# Replacements in a nanobody against a bacterial HTH cro/C1-type domain-containing protein

The nanobody covered a patch of helices and adjoining loops on its target, a bacterial HTH cro/C1-type domain-containing protein. This surface combined exposed hydrophobic side chains with polar groups available for hydrogen bonding.

Target sequence: MPKPRTQTGEKNLVSKHLIELRRKNNYSQRDLAYRLQLAGYDMDKNVITRIETNKRYVTDLELKALKEIFHVSYDYLIDGMEDSEETS

Starting nanobody: ELQLVESGGGLVQAGGSLTVSCAASGRTSGILIMAWSRQAPGKERELVAGINRYGRKFYADTVKGRFTISRDNAKNTLYLQMNSLKPEDTAMYYCAALQRDPYDPSHLKVYWGQGTQVTVSG

Here is the predicted structure of the unmutated complex.
């Protein structure tokens, strides 16, 4: 059975965009985990680290949590600032 | 400018009860979470309890069943009722708020109060 991986073997599509959002906000991985836990999401620093290093799949619940914390679109989380050259 | 001011700390005997309060003033719109954290001498600040804008509450395992967080929205005031206090609950208690930055919606600003000291003598 195929495992859902990117062309380069990555387990999730979120890692790069999560790193960008975290750094833009000057959060350490602990700072982000603290905010997620304060907001009631069961996502600790280890979860954040493994997502960012592509060692872990991201669940839809975790994706929803990240969207709510950062107030960004799911499109941004999954695809980044989707390249808009095709649409403009 | 969101401002948070704690009050209600003091000295209490082990097994006793105390309520601490946090009054929020200034720009209070956009607050997603209010919470209590504490820092004991020589230790890192730790999350104690929180309540989101919908009223969902959570607690650290070390205080579950003993502490109750609540909020009075009309007064913009957060409360922490602490029962069955232990000497290890001795700490500076800080009110925190996560507020969405109106100029950068991807950013949550963290605001802290000055803290209120709770001392539990054994």
């Amino acid at each position: 059975m195929p495992k859902p991986r990117t062309q380069t073997g990555e387990k999730n599509l979120v890692s790069k965009h999560l790193i960008e959002l975290r750094r833009k906000n000057n959060y350490s991985q602990r700072d982000l985990a603290y905010r997620l836990q304060l907001a009631g999401y069961d996502m600790d620093k280890n979860v954040i680290t493994r997502i960012e290093t592509n060692k872990r799949y991201v669940t839809d619940l975790e994706l929803k949590a990240l969207k709510e914390i950062f107030h960004v679109s799911y499109d941004y989380l999954i695809d980044g600032m989707e390249d808009s050259e095709e649409t403009s | 400018e969101l401002q948070l001011v704690e009050s209600g700390g003091g000295l209490v005997q082990a097994g006793g009860s105390l309520t601490v309060s946090c009054a929020a003033s200034g720009r209070t719109s956009g607050i997603l979470i209010m919470a209590w954290s504490r820092q004991a001498p020589g230790k890192e600040r730790e999350l104690v309890a929180g309540i989101n804008r919908y009223g969902r509450k959570f607690y650290a395992d070390t205080v579950k069943g003993r502490f109750t967080i609540s909020r009075d929205n009309a007064k913009n005031t957060l409360y922490l009722q602490m029962n069955s206090l232990k000497p290890e609950d001795t700490a500076m208690y800080y009110c925190a708020a996560l507020q969405r930055d109106p100029y950068d919606p991807s950013h949550l600003k963290v605001y802290w109060g000055q803290g209120t000291q709770v001392t539990v003598s054994g």

One target helix presented Tyr34, Arg35, Leu38 and Ala39, with Asn25 and Tyr27 before it and Gly40 in the loop after it. Glu68, Ile69 and His71 formed another part of the site. All structures and binding outcomes described here were computed, and none was measured. Both chains are numbered sequentially, without an antibody numbering scheme. Each mutant was made from, and compared with, the best design so far, called the parent.

## Ala96Ile

Ala96, at the base of the binder's CDR3, had no steady contact with the target. With isoleucine in its place, the mutant outperformed the starting design by a wide margin in silico and became the parent. Ile96 packed against target Leu38, suggesting that the larger, branched side chain filled hydrophobic space that a methyl group could not reach.

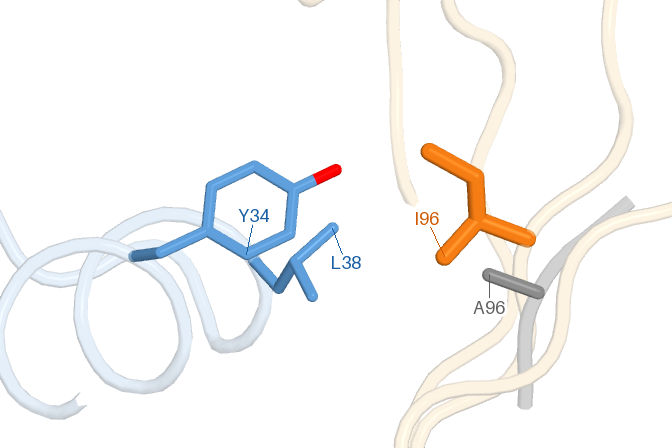
Ala96Ile beside target Tyr34 and Leu38, with the old side chain in gray, the new one in orange and target residues in blue. Only one of the repeated predictions is pictured each time, with dashes for its possible hydrogen bonds; the text goes by what most predictions agree on, which may be fewer bonds.

## Phe58Tyr + Leu108Phe

In the parent, CDR2 residue Phe58 rested on target Gly40, while CDR3 residue Leu108 touched target Ile69 and hydrogen-bonded through its backbone to target Tyr27 and Arg35. The double mutant greatly underperformed the parent in silico. It could not be placed reliably on the target. Either the added hydroxyl or the bulkier ring may have fitted poorly, but their effects could not be separated.

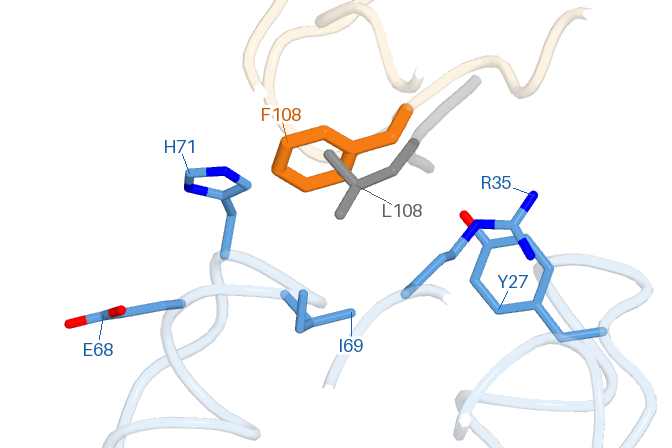
Leu108Phe with target Tyr27, Arg35, Glu68, Ile69 and His71.

## His107Lys

His107 in CDR3 lay against target Asn25 and Tyr27 and hydrogen-bonded to both. In silico, the lysine mutant underperformed by a large margin. Lys107 still bonded to Asn25, but the packing and the bond to Tyr27 disappeared, as did the backbone bond from binder Ser106 to Asn25. A compact imidazole probably suited this spot because it offered a flat face and polar atoms together.

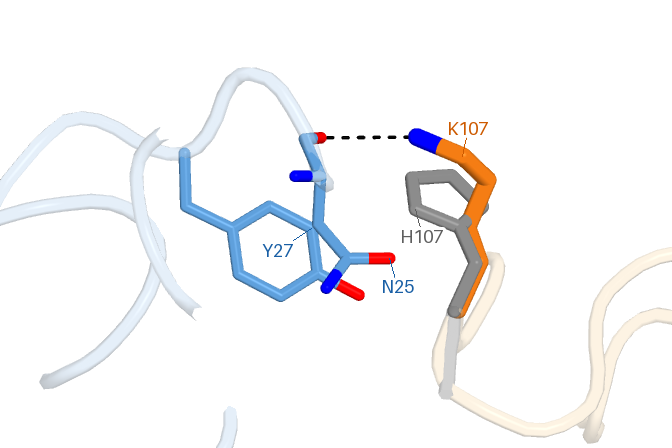
His107Lys next to target Asn25 and Tyr27.

## Phe58Met

Methionine replaced binder Phe58, whose ring had covered target Gly40. This mutant fell far short of the parent computationally. Met58 found no steady partner, and the nanobody shifted on the target. Glycine leaves its backbone exposed, and a rigid ring may have seated on that flat surface better than a flexible thioether could.

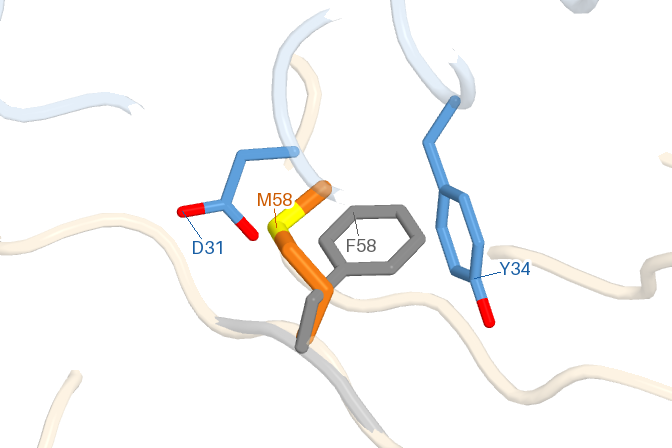
Phe58Met, with the parent superimposed on the mutant's pose, near target Asp31 and Tyr34.

## Arg100Lys

Arg100 in CDR3 hydrogen-bonded to the backbone of target Glu68 and Ile69 and leaned on target His71. Its replacement with lysine underperformed severely in silico, and no dependable pose emerged. Positive charge alone was apparently insufficient. Arginine's planar guanidinium can bridge neighboring carbonyls at a helix end, a geometry that lysine's single amine is less able to match.

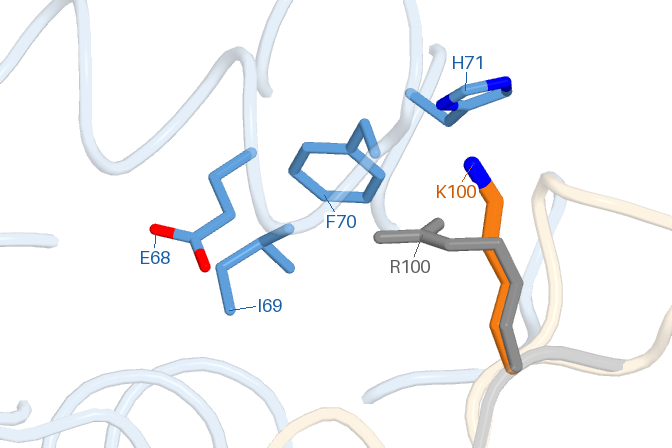
Arg100Lys, overlaid on the parent's pose, with target Glu68, Ile69, Phe70 and His71.

## Arg56Ser + Arg100Tyr

Two binder arginines were replaced: Arg56 in CDR2, which had no steady contact, and Arg100, which engaged target Glu68, Ile69 and His71. The mutant underperformed the parent in silico. Tyr100 retained the Glu68 backbone bond and the His71 packing, but not the bond to Ile69. Elsewhere, binder Leu32 reached target Glu68 and binder Phe58 reached target Ala39, while binder Ile33 and Trp112 parted from target Leu38 and Tyr34, respectively. Tyrosine seemed a partial substitute for arginine, although this pair alone could not assign the loss to either replacement.

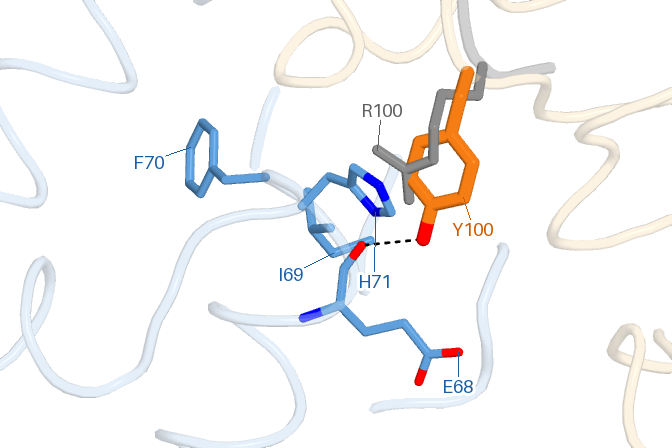
Arg100Tyr alongside target Glu68, Ile69, Phe70 and His71.

## Ile96Tyr

Binder Ile96, which packed against target Leu38, was changed to tyrosine. The parent far outperformed this mutant in silico. No reliable binding arrangement was predicted, so the cause remained uncertain, but a long, rigid phenol may have been too large for the space beside the target helix.

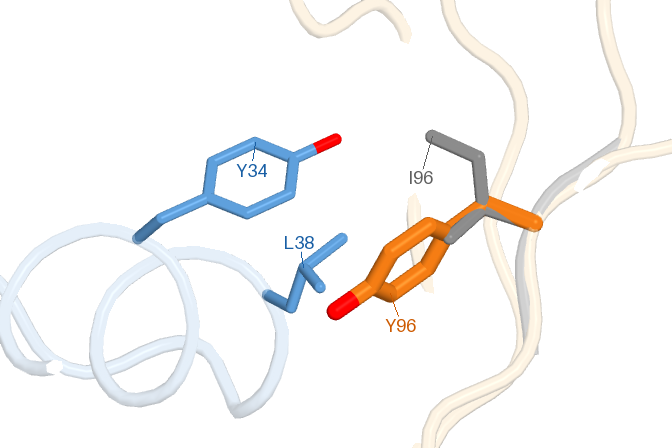
Ile96Tyr, overlaid on the parent's pose, with target Tyr34 and Leu38.

## Arg100Ser

Serine took the place of binder Arg100, the partner of target Glu68, Ile69 and His71. The result was a large underperformance in silico, with no well-defined complex. Serine can donate a hydrogen bond, but it was probably too short to reach the target backbone or cover His71.

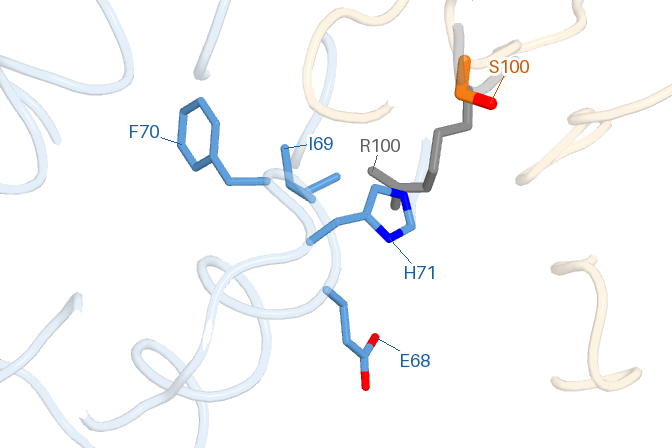
Arg100Ser and target Glu68, Ile69, Phe70 and His71.

## Ile96Met

The binder's Ile96, in contact with target Leu38, was exchanged for methionine. Computationally, the mutant underperformed heavily, and its position on the target was uncertain. Because methionine is also hydrophobic and of similar volume, the result suggested that isoleucine's compact, β-branched shape mattered as well as its nonpolar character.

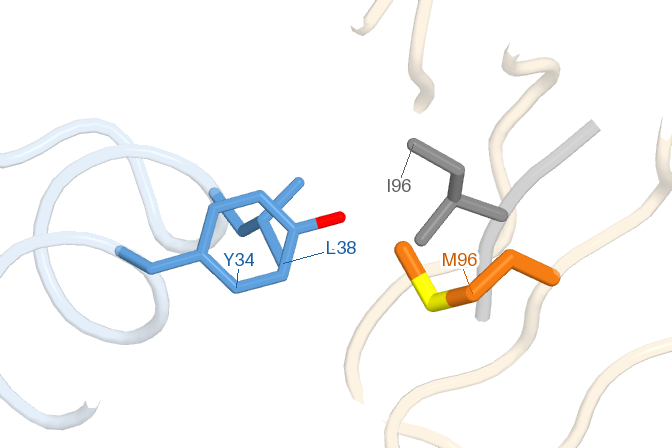
Ile96Met near target Tyr34 and Leu38.

## Ile96Glu

Glutamate was introduced at binder position 96, where isoleucine had met target Leu38. This mutant trailed far behind the parent in silico and gave no trustworthy pose. Burying a carboxylate against leucine would be expected to cost hydration without supplying a polar partner. Isoleucine had thus outperformed smaller, aromatic, flexible and charged alternatives.

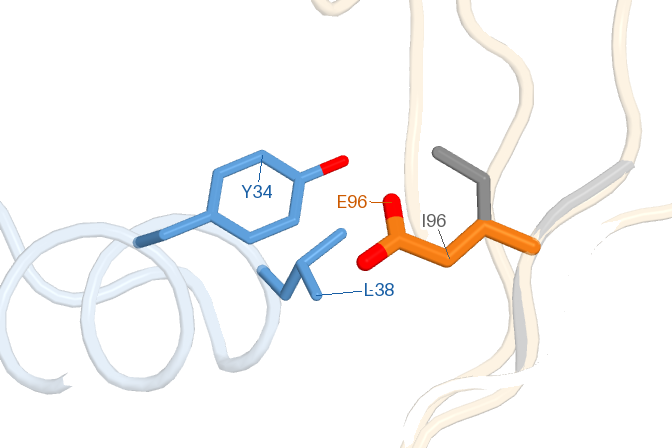
Ile96Glu, overlaid on the parent's pose, beside target Tyr34 and Leu38.

## Arg53Ser + Leu108Thr

Arg53 in CDR2 had no steady target contact, whereas binder Leu108 touched target Ile69 and bonded through its backbone to target Tyr27 and Arg35. The double mutant outperformed the parent in silico, and both replacements were carried forward with Ile96.

Thr108 gave up the Ile69 contact but kept the backbone bonds and added side-chain hydrogen bonds to Tyr27 and Arg35. Ser53 made no steady contact. Binder Arg56 gained a hydrogen bond to target Tyr41 and binder Phe58 gained packing against target Ala39, while binder Val110 lost its contact with Arg35. A small hydroxyl-bearing residue between two polar partners was a plausible source of the gain, but neither replacement was tested alone.

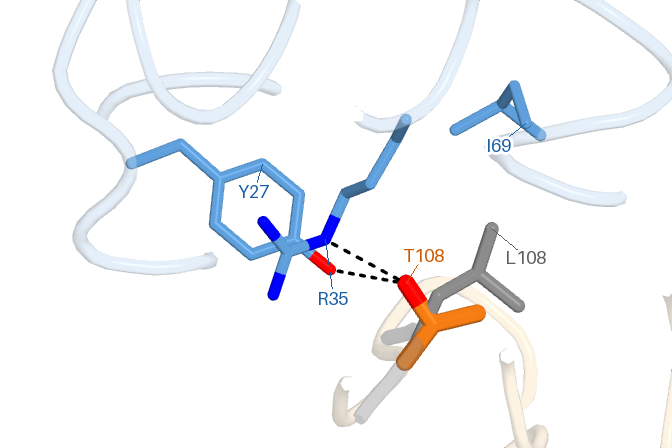
Leu108Thr among target Tyr27, Arg35 and Ile69.

## Phe58Met + Arg100His

In the new parent, Phe58 spanned target Leu38, Ala39 and Gly40, and Arg100 still engaged target Glu68, Ile69 and His71. Replacing both produced a mutant that greatly underperformed in silico. Met58 touched only Gly40, and His100 had no steady partner. Hydrogen bonds from binder Ser106 to target Asn25 and from binder His107 to target Tyr27 were also lost, although binder Val110 regained target Arg35. Reduced contact at both replaced positions probably contributed, in unknown proportions.

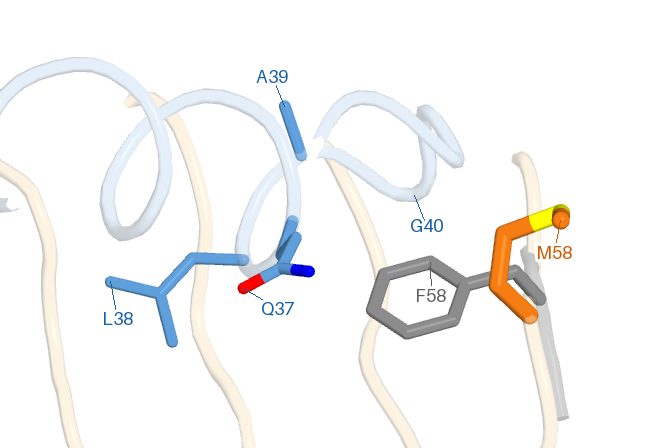
Phe58Met with target Gln37, Leu38, Ala39 and Gly40.

## Ile33Ala

Ile33 in CDR1, which packed against target Leu38 and Ala39, was shortened to alanine. In silico this mutant outperformed the parent and took its place. Ala33 only grazed the same two residues. Binder Val110 recovered its contact with target Arg35, while binder Phe58 left Ala39 and binder Ser106 lost a hydrogen bond to target Asn25. These contacts did not readily explain the gain, though a smaller side chain may have eased crowding against the helix.

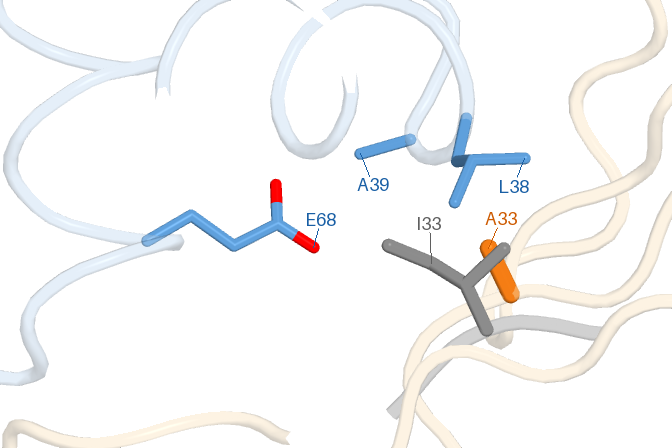
Ile33Ala near target Leu38, Ala39 and Glu68.

## Arg100Tyr

Tyrosine was introduced by itself at binder position 100, where arginine bonded to the backbone of target Glu68 and Ile69 and lay against His71. The mutant underperformed in silico. As before, Tyr100 kept the Glu68 and His71 contacts but not the Ile69 bond, and binder Leu32 came to touch Glu68. Its reach, flat ring and single donor probably preserved part of arginine's role, which would explain a milder loss than with lysine or serine.

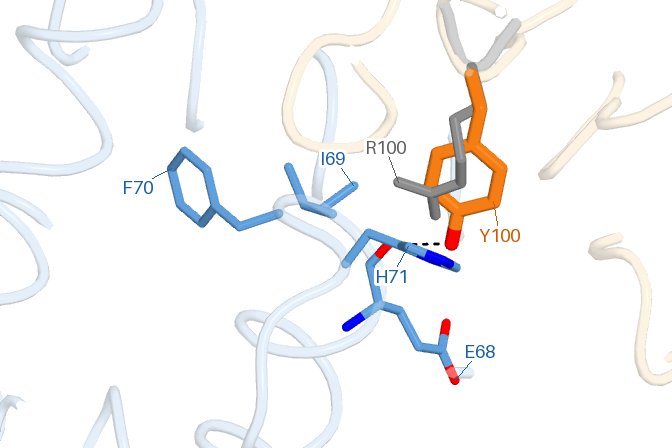
Arg100Tyr with target Glu68, Ile69, Phe70 and His71.

## Arg56Ser

Binder Arg56, which in this parent only brushed target Tyr41, was replaced with serine. The two designs performed about equally in silico, and the parent was retained. Ser56 had no steady contact, so the arginine appeared to contribute little. This also pointed to Arg100Tyr as the likelier cause of the loss when the two replacements were combined in an earlier parent.

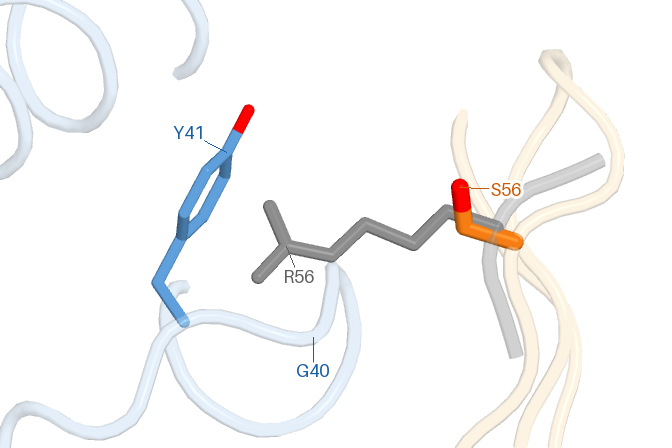
Arg56Ser beside target Gly40 and Tyr41.

## Asn52Phe

Asn52 in CDR2, in marginal contact with target Ala39, was changed to phenylalanine. By a wide margin, the mutant underperformed the parent in silico. Phe52 packed against target Tyr27, Asp31 and Tyr34, but with the nanobody in a different pose. The ring may not have fitted the original arrangement, and its new contacts apparently did not make up for leaving it.

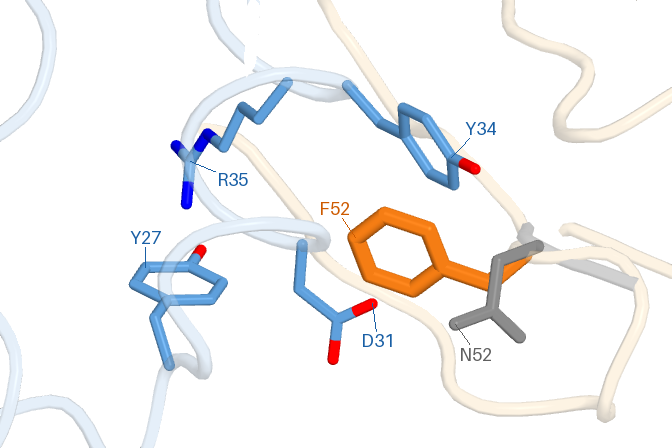
Asn52Phe, with the parent superimposed on the mutant's pose, near target Tyr27, Asp31, Tyr34 and Arg35.

## The resulting design

The best design carried Ile33Ala + Arg53Ser + Ala96Ile + Leu108Thr. It far outperformed the starting nanobody in silico, and its interface was predicted with confidence.

Final sequence: ELQLVESGGGLVQAGGSLTVSCAASGRTSGILAMAWSRQAPGKERELVAGINSYGRKFYADTVKGRFTISRDNAKNTLYLQMNSLKPEDTAMYYCIALQRDPYDPSHTKVYWGQGTQVTVSG

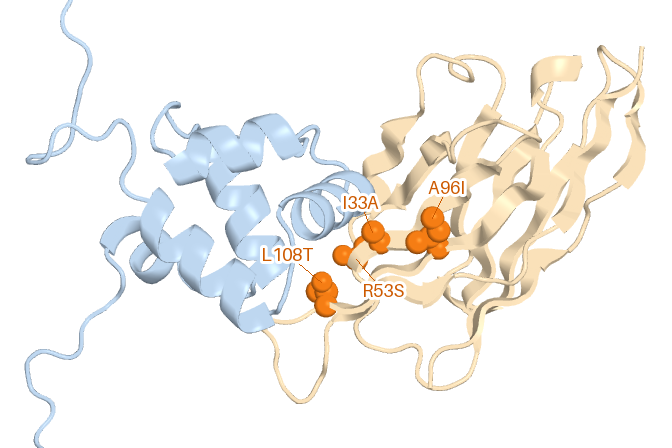
The final complex, with the target in pale blue, the binder in pale orange and side chains that differ from the start as orange spheres.

## What the predictions favored

The predictions favored a closely fitted hydrophobic surface around target Leu38, supplied by binder Leu47, Phe58, Ile96, Leu98 and Val110, with Trp112 on target Tyr34. Position 96 did best with branched isoleucine, position 58 with a phenyl ring over target Gly40, and position 33 with alanine rather than isoleucine.

The polar parts of the site were served by CDR3. Arginine was preferred at position 100, where it bridged the backbone of target Glu68 and Ile69 and covered His71. Histidine at 107 both packed against and bonded to target Asn25 and Tyr27. Threonine at 108, favored in combination with Ser53, offered a hydroxyl to target Tyr27 and Arg35. Position 56 accepted arginine or serine.

The models argued against alanine, tyrosine, methionine or glutamate at binder position 96, methionine at 58, lysine at 107, phenylalanine at 52, the Phe58Tyr + Leu108Phe pair and every tested replacement of Arg100. At the central positions, preserving charge or hydrophobicity was not enough to preserve predicted binding, which appeared to depend on side-chain shape as well.